Biochemist: The target is an AlpA family transcriptional regulator from the Rhizobium/Agrobacterium group: MHKFDNPNALLTLEEVAEYVGCARSTVYRLVAEGELPRFFKIGKINFMRVATLRTFIEKREQSALAA

The starting antibody Fv, with heavy (HC) and light (LC) chains each numbered sequentially, is: VH: QVQLPESGPRLVKPSETLSLTCSVSGESISRSGLLWTWIRQHPGKGLEWIGNIHHSGSTNYSPSLKTRLTISIDTSKNQFYLRLNSATAADTAVYYCARFHDLGDLSVPPSNDRHVWGQGTTVTVSS VL: DIVMTQSPLSLPVTPGEPASISCRSSQSLVDDNGFTMLDWYLQKPGQSPQLLIYLLEIQDSGVPDRFSGSGSGTYFTLKISRVEAEDVGVYYCMQSLTDRFTFGQGTKVEIK

Structural biologist: All structures and binding effects here are computed, not measured.

Biochemist: What does HC N112E do? This CDR-H3 asparagine has no stable contact with the target.

Structural biologist: Predicted affinity is about the same, so the parent sequence stays. The glutamate also makes no lasting contact, probably leaving its charge without a partner.

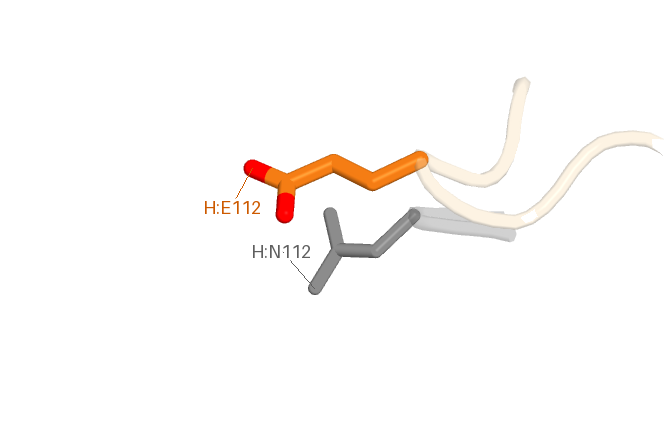
HC N112E, with the old side chain gray and the new orange; target residues, otherwise blue, are too distant to appear. Here and below, any dashes link polar atoms that lie close in one sampled model; only those that persist from model to model count as bonds in the text.

Biochemist: And LC I58M, where the CDR-L2 isoleucine rests against target Y28?

Structural biologist: Predicted affinity rises, and the mutation joins the parent sequence. Methionine touches target S25, Y28 and R29, so its longer, flexible side chain probably covers this helix better.

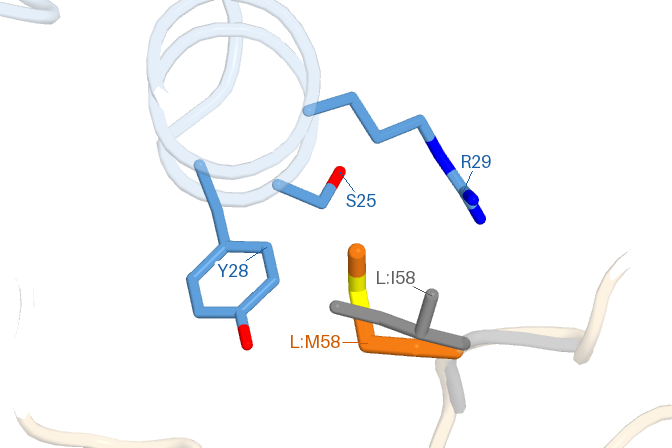
LC I58M with target S25, Y28 and R29.

Biochemist: HC G104 in CDR-H3 hydrogen-bonds through its backbone to target N46. What about G104M?

Structural biologist: Predicted affinity holds level, and glycine stays. Methionine keeps that bond and reaches target Y28, while LC F35 gains target R24 and S25. Losses may offset this: HC D105's salt bridge to target K41, HC S107's contact with target F40, and LC Y54's with target Y28.

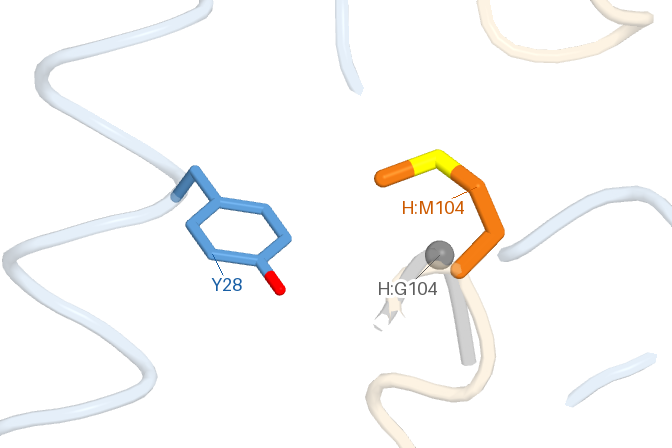
HC G104M with target Y28.

Biochemist: LC F35 in CDR-L1 lies against target L13 and Y28. How does F35Y fare?

Structural biologist: It underperforms badly in silico. Tyrosine keeps both contacts and HC L106 gains target V31, so the contacts don't explain it. Burying the added hydroxyl may be costly.

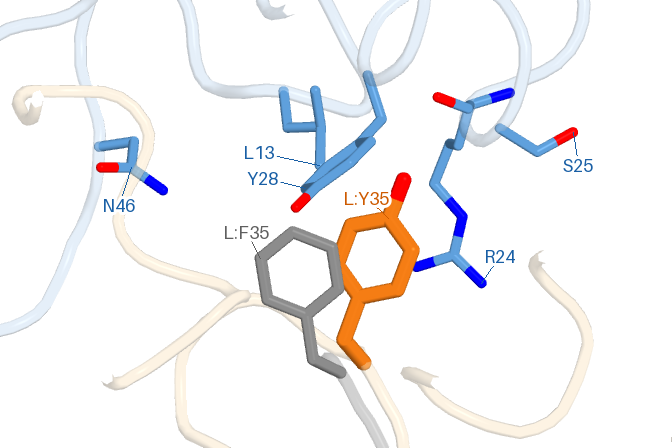
LC F35Y with target L13, R24, S25, Y28 and N46.

Biochemist: What about LC D32F, replacing a CDR-L1 aspartate that touches target I45?

Structural biologist: It is expected to hurt. Phenylalanine contacts both target K44 and I45, but that may not repay losing a negative charge near the lysine.

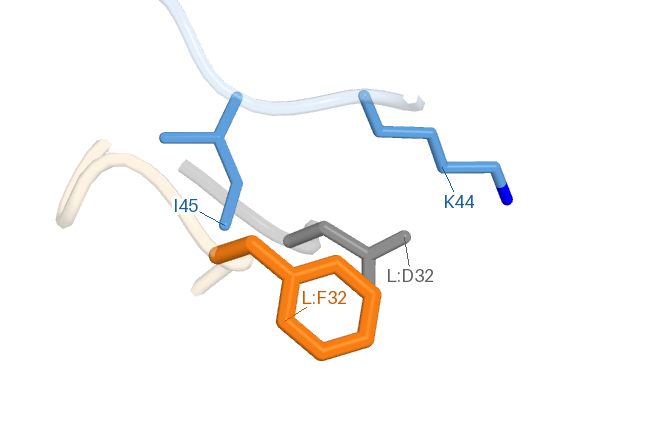
LC D32F with target K44 and I45.

Biochemist: HC D105 in CDR-H3 sits against target K41 and forms a salt bridge with it. What happens with D105Q?

Structural biologist: Predicted affinity falls sharply, and no reliable bound structure emerges. Removing the charge may contribute, although the HC G104M design loses that bridge without a net penalty.

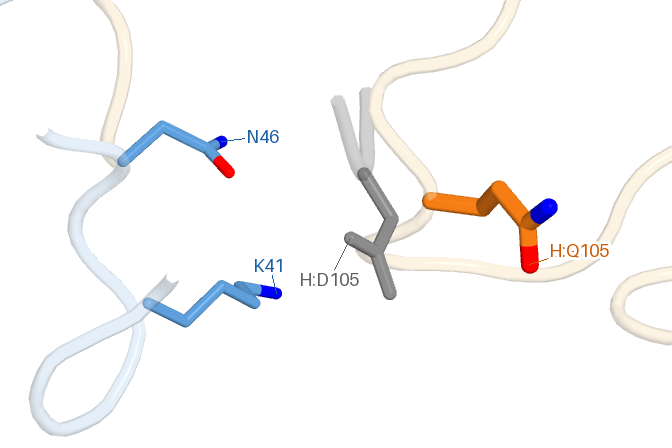
HC D105Q with target K41 and N46.

Biochemist: And LC L55K, at a CDR-L2 leucine touching target Y28?

Structural biologist: This is expected to be a much weaker binder, with its placement uncertain. A charged lysine probably suits the aromatic ring's surroundings less well than leucine, especially on a helix bearing arginines.

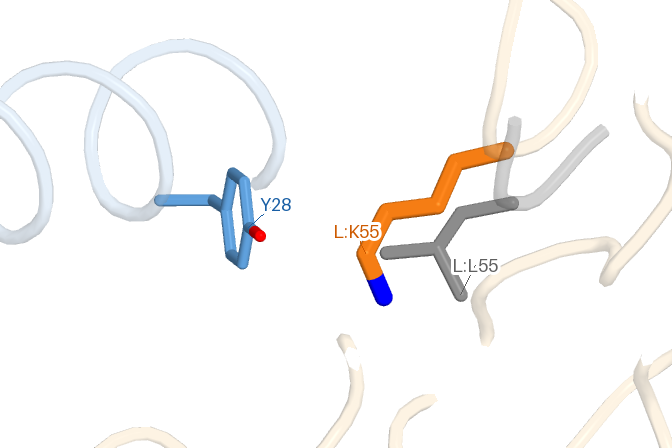
LC L55K with target Y28.

Biochemist: Returning to LC D32, next to target I45, what does D32W do?

Structural biologist: Predicted affinity falls. Tryptophan only grazes target I45. With both aromatics underperforming, this position seems to prefer something small or acidic.

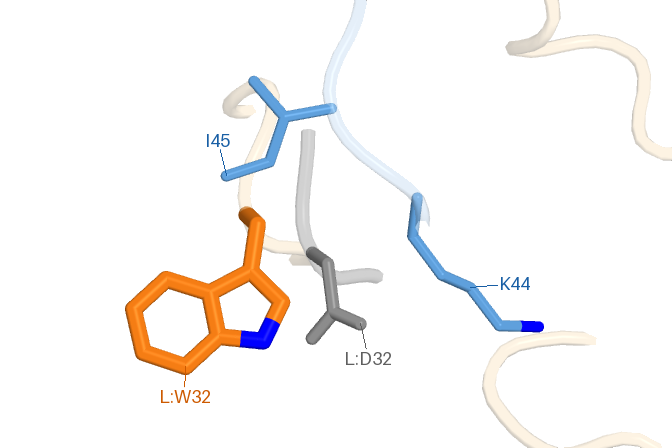
LC D32W with target K44 and I45.

Biochemist: How about HC D105G, at the aspartate paired with target K41?

Structural biologist: It is expected to hurt greatly, and the complex cannot be modelled with confidence. Like glutamine, glycine lacks the carboxylate, which may both attract this basic surface and support the loop's shape.

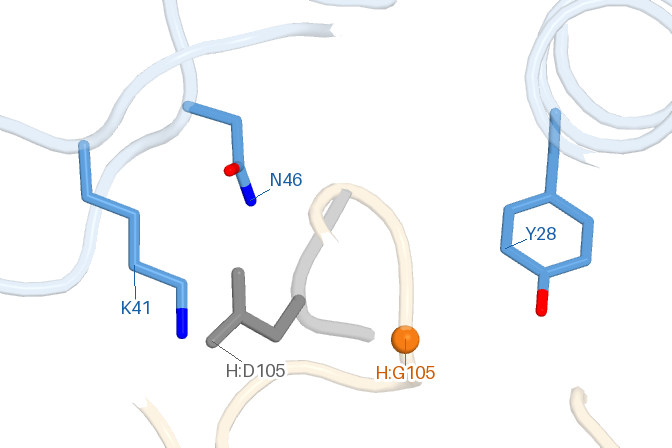
HC D105G with target Y28, K41 and N46.

Biochemist: What about HC L103V with LC Y54I? The CDR-H3 leucine's backbone hydrogen-bonds to target Y28, which the framework tyrosine also touches.

Structural biologist: The design underperforms in silico. Both contacts persist, but LC M58 loses target R29. The beta-branched replacements may shift the packing, though neither can be blamed individually.

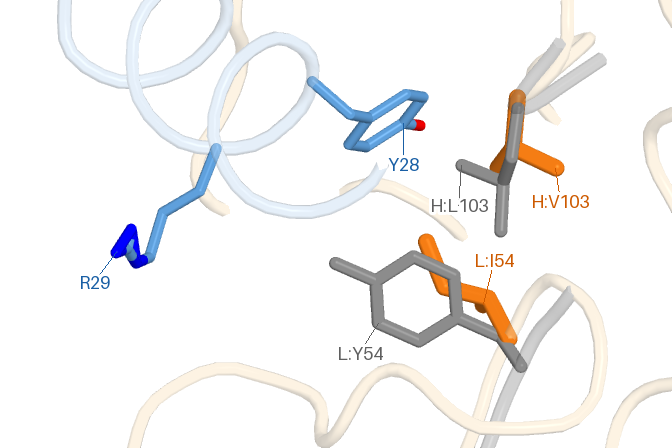
HC L103V and LC Y54I with target Y28 and R29.

Biochemist: HC P109 in CDR-H3 leans on target R38. What does P109N change?

Structural biologist: Predicted affinity hardly moves, so proline stays. Asparagine only brushes target R38, but HC S107 gains a backbone hydrogen bond to that arginine, perhaps compensating.

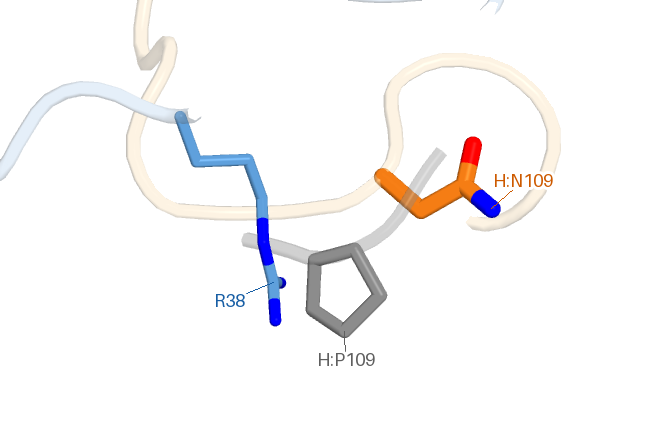
HC P109N with target R38.

Biochemist: And LC F35I with LC Y54D? Both original rings contact target Y28, and the phenylalanine also meets target L13.

Structural biologist: Predicted affinity falls steeply, leaving no trustworthy binding arrangement. Removing both rings probably strips packing from target Y28, but their separate contributions are unknown.

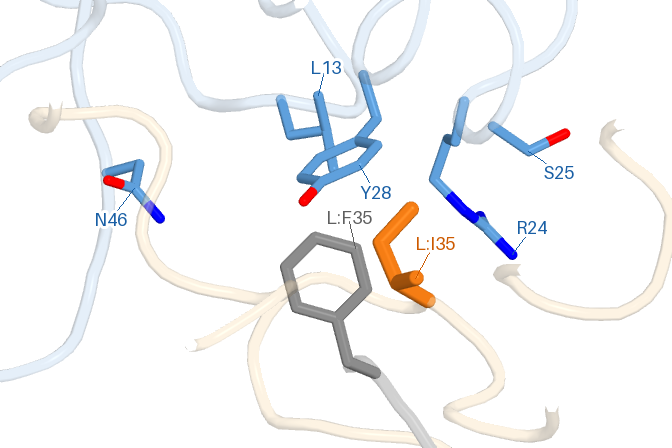
LC F35I with target L13, R24, S25, Y28 and N46.

Biochemist: HC S107 in CDR-H3 lies along target F40 and K41. How does S107P do?

Structural biologist: It underperforms severely in silico, and its contacts cannot be assigned reliably. Proline restricts the backbone and removes an amide hydrogen, which may keep the loop from following the target strand.

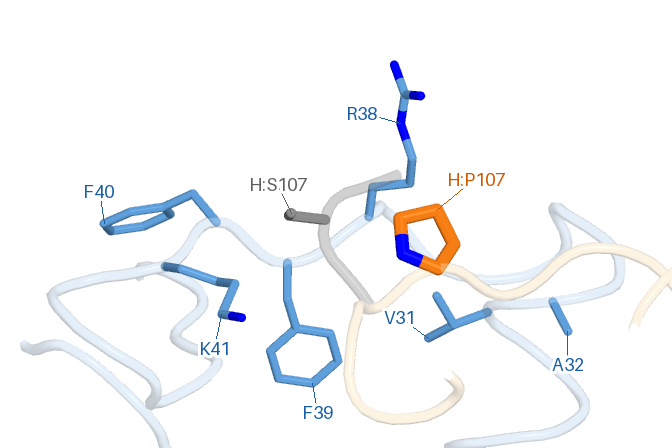
HC S107P overlaid on the parent sequence's pose, with target R38, F39, F40 and K41.

Biochemist: What about HC L106E? This CDR-H3 leucine contacts target Y28, F39 and N46, and its backbone hydrogen-bonds to the latter two.

Structural biologist: The design is expected to be a far weaker binder, with no dependable docking geometry. The likely cost is burying a charge where a hydrophobic side chain fits.

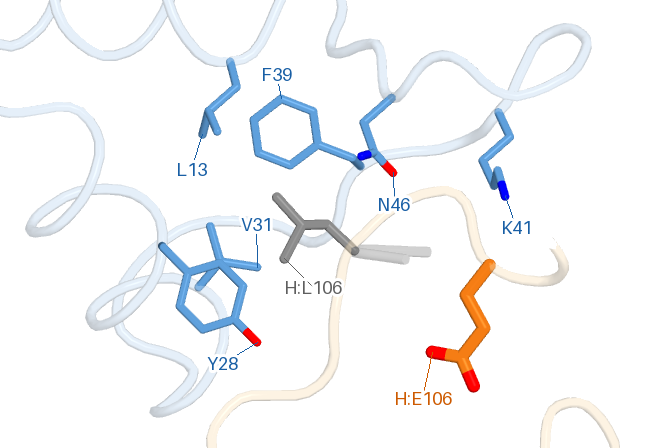
HC L106E overlaid on the parent sequence's pose, with target L13, Y28, V31, F39 and N46.

Biochemist: HC H101 in CDR-H3 makes no persistent target contact. What does H101Q do?

Structural biologist: It is expected to help, and enters the parent sequence. Glutamine makes no persistent contact either, so contacts offer no explanation. An indirect effect on loop shape is possible.

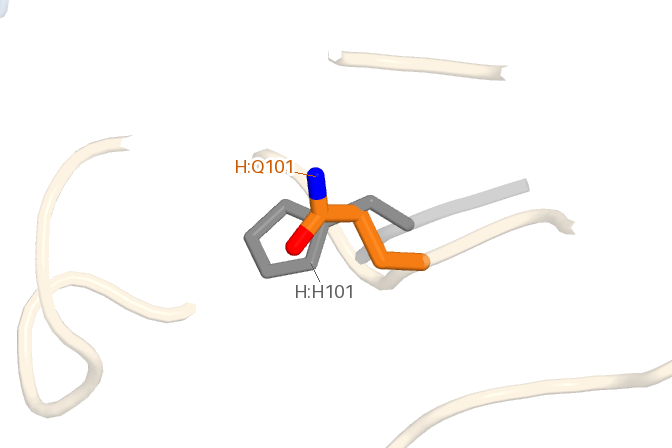
HC H101Q, with no target residue near enough to draw.

Biochemist: What about HC G104M with HC P110I? In CDR-H3, the glycine's backbone bonds to target N46, and the proline touches target A32.

Structural biologist: The pair outperforms the parent sequence in silico, and both are kept. Methionine retains the bond and adds target Y28, which isoleucine just skims. HC L106 gains target V31 and LC F35 gains target R24, while HC D105 loses its salt bridge to target K41 and LC N33 loses target I45. HC G104M alone is neutral in an earlier background, so the gain may come from isoleucine or from the combination resettling the loop.

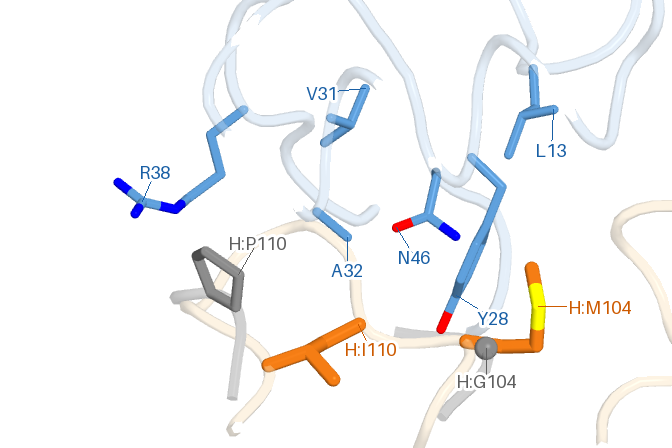
HC G104M and P110I with target Y28, V31, A32 and N46.

Biochemist: LC N33 in CDR-L1 hydrogen-bonds to the target backbone at K44 and N46, and to the latter's side chain. What about N33D?

Structural biologist: Predicted affinity is essentially unchanged, so asparagine stays. Aspartate keeps the target N46 bonds, nestles against target I45 and N46, and gains a backbone hydrogen bond to target R24, perhaps balancing the lost bond to target K44.

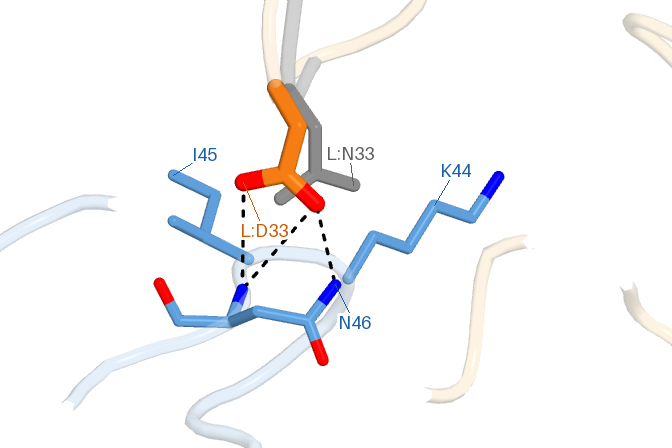
LC N33D with target K44, I45 and N46.

Biochemist: And LC L56A, at a CDR-L2 leucine without stable target contact?

Structural biologist: It is neutral in silico and is not adopted. Alanine doesn't engage the target either, suggesting this side chain contributes little to the interface.

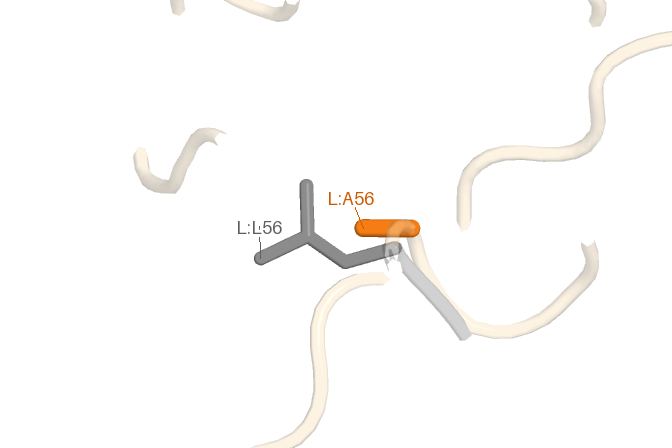
LC L56A, with no target residue close enough to show.

Biochemist: Which design is best overall?

Structural biologist: The one carrying LC I58M with HC H101Q, G104M and P110I. It has a confidently modelled interface and is expected to be a much stronger binder than the start: VH: QVQLPESGPRLVKPSETLSLTCSVSGESISRSGLLWTWIRQHPGKGLEWIGNIHHSGSTNYSPSLKTRLTISIDTSKNQFYLRLNSATAADTAVYYCARFQDLMDLSVPISNDRHVWGQGTTVTVSS VL: DIVMTQSPLSLPVTPGEPASISCRSSQSLVDDNGFTMLDWYLQKPGQSPQLLIYLLEMQDSGVPDRFSGSGSGTYFTLKISRVEAEDVGVYYCMQSLTDRFTFGQGTKVEIK

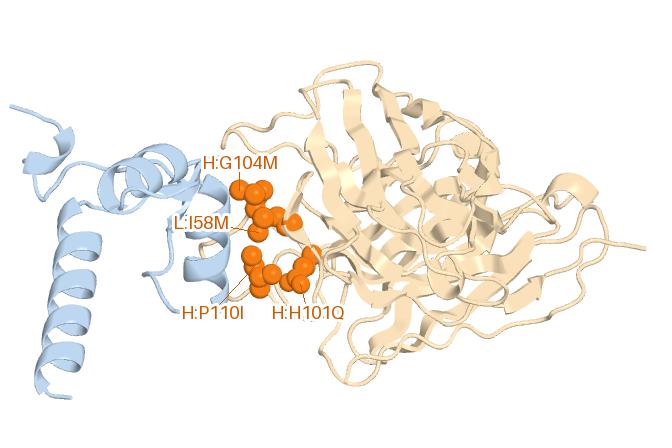
The final complex, with the target pale blue, the binder pale orange and side chains that differ from the start as orange spheres.

Biochemist: So what does this target want from a binder?

Structural biologist: The predictions favor hydrophobic and aromatic side chains around target Y28, supplied here by HC M104 and L106 with LC F35, Y54, L55 and M58. Methionine at LC 58 extends that coverage along the helix. HC L106 also pairs with the backbone of target F39, while the HC 104 and 106 backbones and asparagine or aspartate at LC 33 hydrogen-bond to target N46.

They also favor aspartates near the target's lysines: LC D32 near target K44, and HC D105 against target K41, although the final salt bridge there comes from HC D102. Glutamine at HC 101 is preferred despite lacking steady contact, as is the HC M104 and I110 pair.

The predictions argue against charge at HC 106 or LC 55, an added hydroxyl at LC 35, large aromatics at LC 32, and proline at HC 107, where the loop runs along the target strand.